The target was a DUF3489 domain-containing protein from Parasphingorhabdus.

Target sequence: MTEQTENTIKHPEKGTRAAQLVAMLKRKQGATLADILKATAWKPHTARAALTGIRKRGFEIASEKPEGKERTYRISGEGA

Starting antibody Fv, numbered sequentially along each chain: VH: EVQLVESGGGLVQPGGSLRLSCAASGFDIDENAMHWVRQAPGKGLEWIGEIDAELGYLNVHEKFKDRFTISVDKAKNSAYLQMNSLRAEDTAVYYCTRENVDNDGAGEFEVWGQGTLVTVSS VL: DIQLTQSPSSLSASVGDRVTITCRASESLSFFGYNLLQWYQQKPGKAPKLLIYAASNLASGVPSRFSGSGSGTDFTLTISSLQPEDFATYYCQQSYDDFTFGQGTKLEIK

Predicted starting complex, target first:
């Protein structure tokens, strides 16, 4: 099986900015960069760096760019 | 295939104004963060500011905020640097550059134009 | 503003040498375990070219003799075996709080 590393996720501690971001990304609708900026007051490049940091924890963040809409980031298919 | 081309540089007198253009090809400028960076002759690189048209985000360094502004024209796929009240110390090559906004970007400038020279001389 | 201080400001080296250039930040550049520090190469009359992003990631198309290391406030760019085309000026750049560049390091042929 090629997906044997799914349970290596380093879940962030509750009450941290990382936990906040993961929670936003786990919503059914995910989050746009604008959603993240509004919730965190980060600058755009800071928010992008945070997404990379979440990926380094083992989360798989999907990215979709619907025609005529903002790019949306989402964590799906996660185990518990 | 991805390219940035600056234009509009030239000789201008102190106190004058100049608008620099940055034409993008191979990508949609309004879906990216665009930056202006300058380099005075024989000197290092100096960040001026950024615009992200999709986010409606404009951030010009405090040093330039009262004299310079940045804008985007989606129809022309171009960014602009409007410079007012120019001084001799503004003499520099001006670059536009695109920040990597992909999922794993760190605020790096991955695509640069060739630069356009602005000379402010009395 | 976060200040970046490069060392040395200039150096001379021969083809084949191992070269190291350092960049010190006035504040930690660590964010979510990710160091927001980039390296660029610039040749005379040309735009800068990205070499390294996030302290240690090699940009696309950049030769493997270039590497980056460090974290927090102290960072290093290494060229493992200097080639004739590597004589240039090198800049570090931070993206933690706005964007600032180091003053540059000019690498000249000995």

The structures and binding effects described here, however plausible, were computed rather than measured.

## Step 1: VL Ser95Thr

VL Ser95Thr, in CDR-L3, was predicted to enhance binding. Both serine and threonine made a backbone hydrogen bond with the target's helical His45, so the contacts did not explain the gain. Threonine's branched side chain may have steadied the loop. The substitution was carried into the baseline, the best design so far.

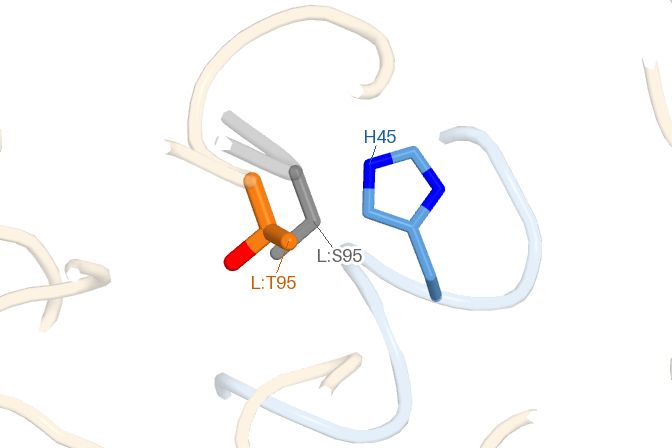
VL Ser95Thr beside His45, with the old side chain in gray, the new one in orange and the target in blue. These views use one predicted model apiece and draw its polar contacts as dashes; a bond that most other predictions lack is treated as absent in the text.

## Step 2: VL Asp98Leu

The VL Asp98Leu variant performed far worse than the baseline in the prediction. Asp98, in CDR-L3, had formed a salt bridge with Lys43 in a target loop. Leucine has no charge to offer a lysine, a likely reason for the decline, although the variant could not be placed reliably enough to describe its contacts.

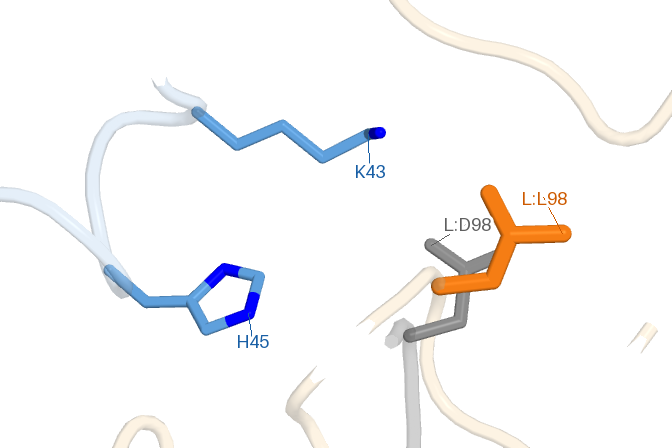
VL Asp98Leu with target Lys43 and His45.

## Step 3: VH Asn103Ile

With VH Asn103Ile, in CDR-H3, the antibody was expected to bind less avidly than the baseline. Asparagine had rested against target Arg55 and hydrogen-bonded to it. Isoleucine kept a backbone hydrogen bond with Thr52 and packed against Leu51, Arg55 and Tyr73, while VH Asp104 gained a salt bridge to Arg55. These additions apparently did not make up for losing the polar amide.

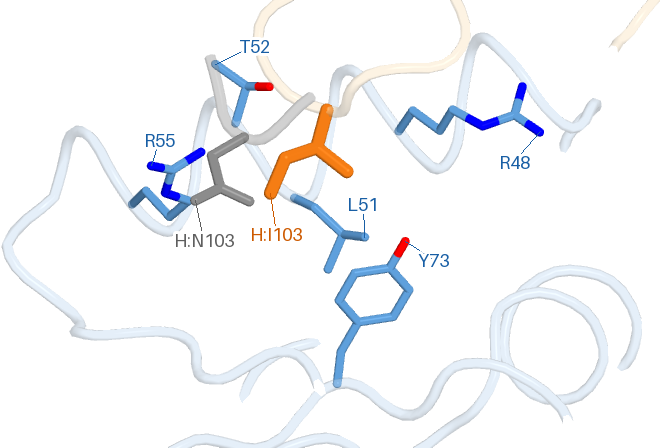
VH Asn103Ile among target Leu51, Thr52, Arg55 and Tyr73.

## Step 4: VH Tyr57Asp

When VH Tyr57Asp was applied to CDR-H2, predicted binding went down. Tyrosine had lain against target Lys43 and Pro44, whereas aspartate touched only Pro44 and formed no salt bridge with the lysine. An aromatic ring offers proline a broad face, which a small carboxylate probably could not replace.

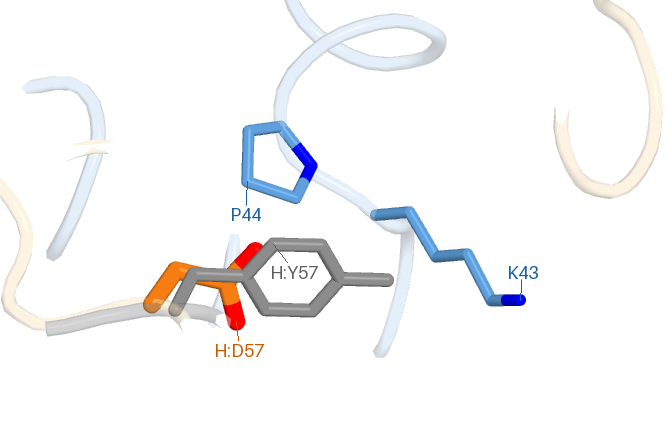
VH Tyr57Asp with target Lys43 and Pro44.

## Step 5: VL Phe99Tyr

VL Phe99Tyr, in CDR-L3, was classified as affinity-reducing in the prediction. Tyrosine preserved phenylalanine's packing against target His45 and added a hydrogen bond to it, so the contacts alone did not account for the loss. Possibly the new bond failed to repay the cost of stripping water from the hydroxyl.

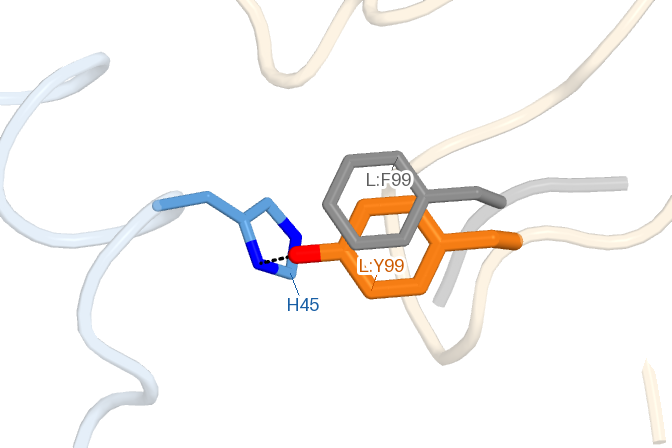
VL Phe99Tyr beside target His45.

## Step 6: VH Ala33Ser

The prediction for VH Ala33Ser, in CDR-H1, was enhanced binding. Alanine and serine each only grazed target Arg48, and no new contact explained the improvement. A small hydroxyl may simply have suited the charged surroundings of the arginine. Ser33 joined VL Thr95 in the baseline.

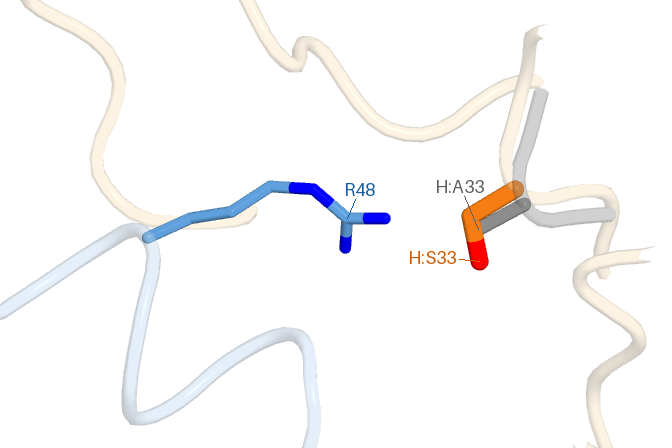
VH Ala33Ser near target Arg48.

## Step 7: VL Thr95Ser

The reversion VL Thr95Ser was predicted to perform far worse than the baseline. In this background threonine made only marginal contact with target His45, and serine restored the backbone hydrogen bond. Elsewhere, however, VH Gly105 lost its backbone hydrogen bond with Thr52, and VL Tyr34 lost both its bond to the Ala49 backbone and its packing on Gly53. Together with step 1, this suggested that threonine helped indirectly, perhaps by positioning the loops along the target helix.

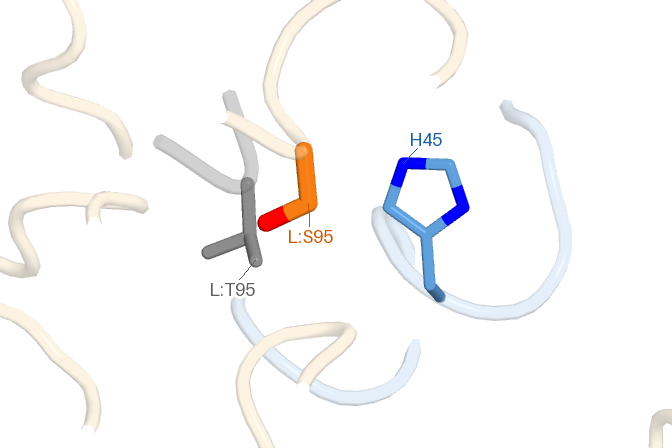
VL Thr95Ser beside target His45.

## Step 8: VH Ala106Leu

The antibody with VH Ala106Leu, in CDR-H3, was expected to bind more avidly than the baseline. Alanine had made no lasting contact, but leucine reached Ala49 and Thr52 on the target helix, where short side chains plausibly left room for a larger hydrophobic group.

VL Gly33 also gained a backbone hydrogen bond with Lys56. In exchange, VH Leu55 lost contact with Ala34, VL Phe32 with Gly53, and VL Tyr34 its bond to the Ala49 backbone. Leu106 was carried forward.

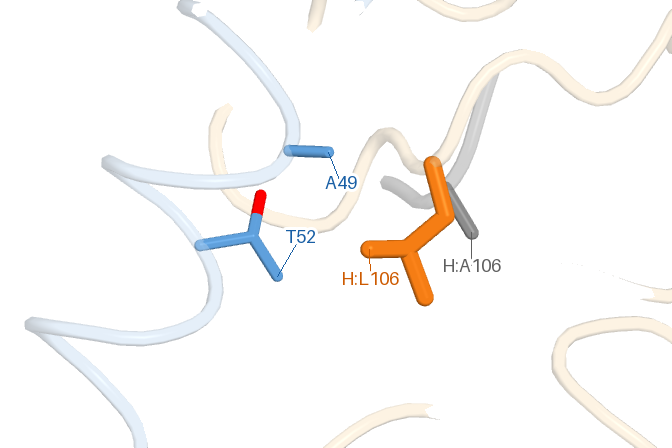
VH Ala106Leu with target Ala49 and Thr52.

## Step 9: VH Tyr57Gln

Introducing VH Tyr57Gln lowered predicted binding. Glutamine, like tyrosine, touched target Pro44, so the partner was unchanged. Because this neutral residue fell short just as aspartate had, the likelier common cause was removal of the aromatic ring rather than addition of a charge.

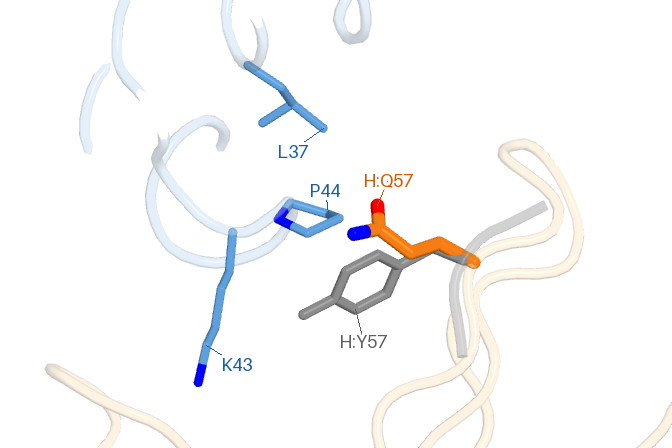
VH Tyr57Gln with target Leu37, Lys43 and Pro44.

## Step 10: VL Asp97Glu

VL Asp97Glu, in CDR-L3, was classed as affinity-neutral in the prediction. Aspartate had formed a salt bridge with target Lys43, while the longer glutamate held no consistent contact. That bridge seemed dispensable, perhaps because VL Asp98 paired with the same lysine. The baseline kept Asp97.

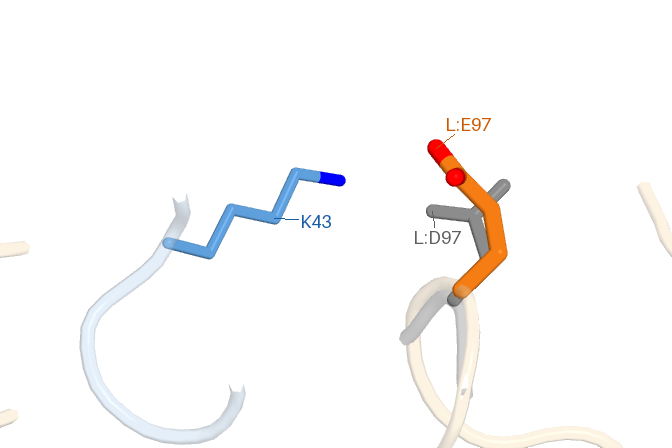
VL Asp97Glu near target Lys43.

## Step 11: VH Glu54Asp

For VH Glu54Asp, in CDR-H2, the prediction was little change in binding. Glutamate had made a salt bridge with Lys65 in a target loop, but aspartate, one methylene shorter, scarcely reached it. Ion pairs between flexible, exposed side chains often contribute little, which may have applied here. Glu54 stayed.

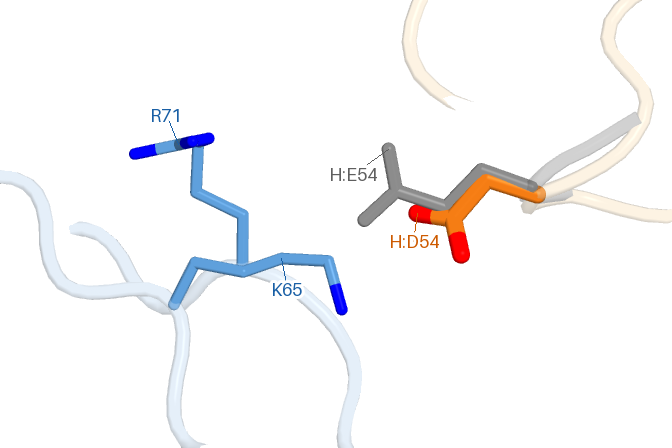
VH Glu54Asp with target Lys65 and Arg71.

## Step 12: VH Glu99Leu

The VH Glu99Leu variant, altered in CDR-H3, was computed to perform on par with the baseline. Glutamate's salt bridge with target Arg48 disappeared, and leucine merely brushed His45. VH Asn103 lost its hydrogen bonds with Thr52 and Arg55, while VH Asp104 gained packing on Thr52 and a salt bridge to Arg55. This rearrangement may have offset the losses, as may the presence of VH Asp52, the other partner of Arg48. The substitution was not adopted.

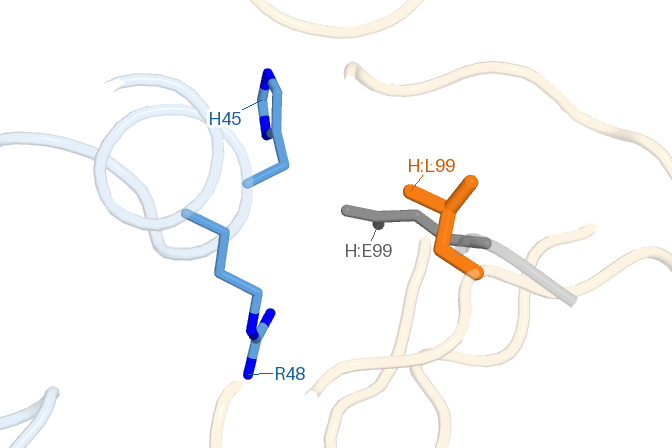
VH Glu99Leu with target His45 and Arg48.

## Step 13: VH Val101Ile

With VH Val101Ile, in CDR-H3, the antibody was expected to bind about as avidly as the baseline. Both branched hydrophobic residues packed against target Arg48, whose side chain has a nonpolar stem. Isoleucine's additional carbon found no new partner, and valine was retained.

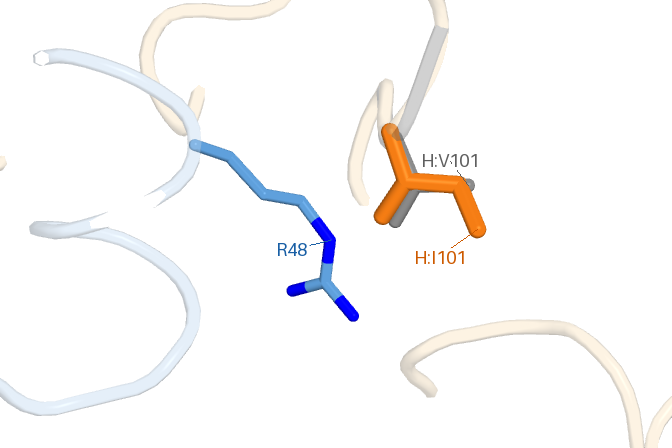
VH Val101Ile beside target Arg48.

## Step 14: VH Leu106Pro

When VH Leu106Pro was applied, predicted binding fell sharply. Proline did not maintain leucine's packing on target Ala49 and Thr52. Hydrogen bonds were also lost between VH Asn103 and Arg55, VH Gly105 and Thr52, and VL Gly33 and Lys56. VH Asp104 picked up a backbone hydrogen bond with Thr52 and a salt bridge to Arg55, and VL Tyr34 settled against Ala49, but these did not compensate. Proline probably both lacked leucine's reach and distorted CDR-H3 with its constrained backbone.

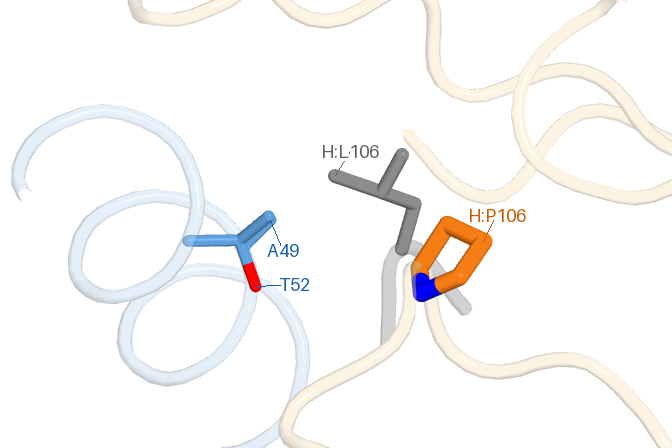
VH Leu106Pro with target Ala49 and Thr52.

## Step 15: VL Asp98Ser

VL Asp98Ser was predicted to be strongly affinity-reducing. The salt bridge with target Lys43 gave way to a glancing contact, and VH Asn103 lost its hydrogen bonds and packing with Arg55. A small polar residue had fared poorly just as leucine had, which pointed to a need for the negative charge.

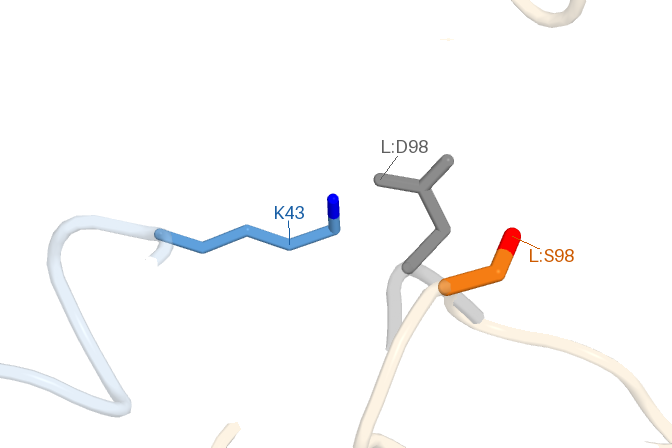
VL Asp98Ser near target Lys43, with the previous binder overlaid on the new pose.

## Step 16: VL Asp98Gly

The prediction for VL Asp98Gly was greatly reduced binding. With no side chain, glycine lost the bridge to target Lys43 and only skimmed His45. Added flexibility may have contributed, but the feature shared by leucine, serine and glycine was the missing carboxylate.

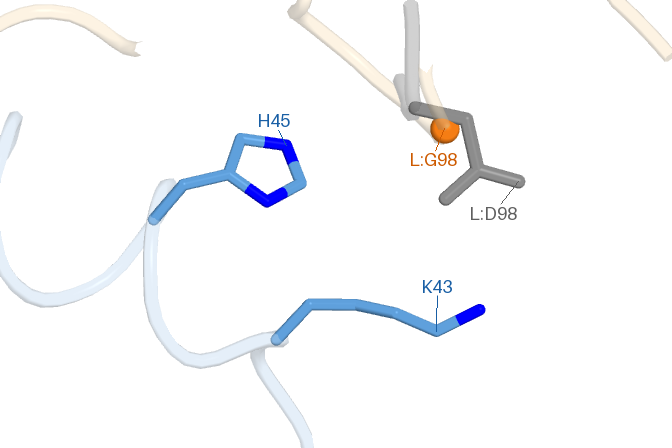
VL Asp98Gly with target Lys43 and His45.

## Step 17: VL Asp97Ser

The VL Asp97Ser variant roughly matched the baseline in predicted binding and was not carried forward. Serine exchanged the salt bridge with target Lys43 for a backbone hydrogen bond with His45. Glutamate had also given up this bridge without penalty, so the adjacent aspartates appeared unequal: Asp97 was replaceable, whereas Asp98 seemed to be the anchor.

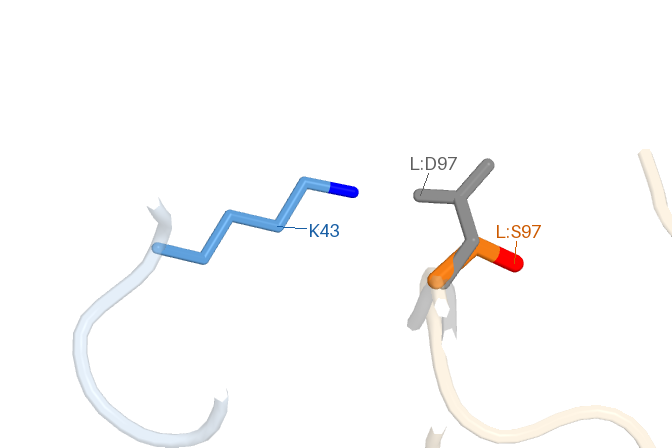
VL Asp97Ser near target Lys43.

## Step 18: VL Phe32Gln

With VL Phe32Gln, in CDR-L1, the antibody was expected to bind far less avidly than the baseline. Phenylalanine had nestled among target Arg17, Ala18, Trp42, Ala50 and Ile54. Glutamine retained only Ala50, and renewed contact between VH Leu55 and Ala34 did not rescue the variant. This largely hydrophobic patch probably required a broad nonpolar side chain, which a flexible amide could not supply.

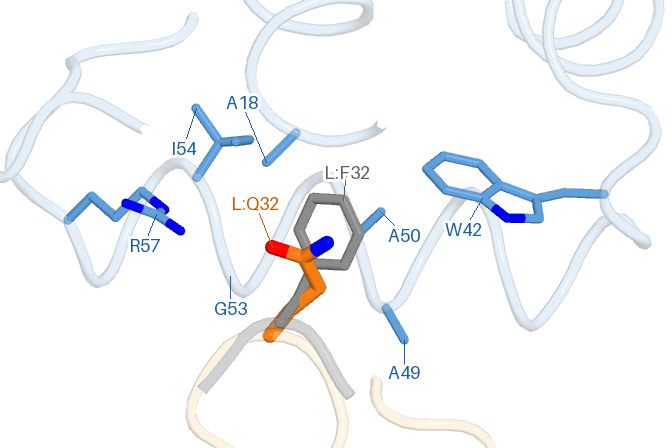
VL Phe32Gln with target residues including Ala18, Trp42, Ala50 and Ile54.

## The resulting design and the target's preferences

The best design was the baseline established in step 8, combining VL Ser95Thr, VH Ala33Ser and VH Ala106Leu. Its predicted binding was far better than that of the starting antibody, and its interface was modelled with confidence.

Final sequence: VH: EVQLVESGGGLVQPGGSLRLSCAASGFDIDENSMHWVRQAPGKGLEWIGEIDAELGYLNVHEKFKDRFTISVDKAKNSAYLQMNSLRAEDTAVYYCTRENVDNDGLGEFEVWGQGTLVTVSS VL: DIQLTQSPSSLSASVGDRVTITCRASESLSFFGYNLLQWYQQKPGKAPKLLIYAASNLASGVPSRFSGSGSGTDFTLTISSLQPEDFATYYCQQTYDDFTFGQGTKLEIK

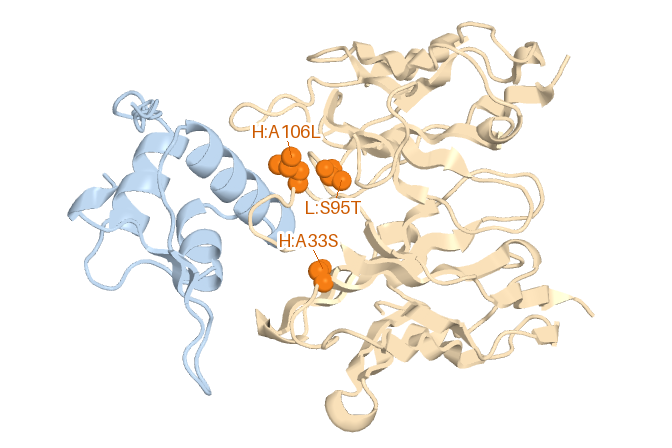
The final complex, with the target in pale blue, the binder in pale orange and the side chains that differ from the start as orange spheres.

The predictions favored nonpolar coverage of the target's helical surface: an aromatic ring at VL 32 for the patch around Trp42, Ala50 and Ile54, leucine at VH 106 over Ala49 and Thr52, tyrosine at VH 57 against Pro44, and phenylalanine at VL 99 against His45. VL Phe31, Tyr34 and Leu36 and VH Leu55 also packed on the target but were never varied.

Among polar contacts, they favored aspartate at VL 98 for target Lys43 and asparagine at VH 103 for Arg55. Threonine at VL 95 and serine at VH 33 were preferred for reasons their direct contacts did not reveal. The salt bridges from VL Asp97, VH Glu54 and VH Glu99 could each be given up singly at little predicted cost, and VH 101 accepted valine or isoleucine.

The changes to avoid, according to the predictions, were removing the charge at VL 98, replacing the rings at VL 32 or VH 57 with polar side chains, placing proline at VH 106, returning to serine at VL 95, and seeking extra contacts through isoleucine at VH 103 or tyrosine at VL 99.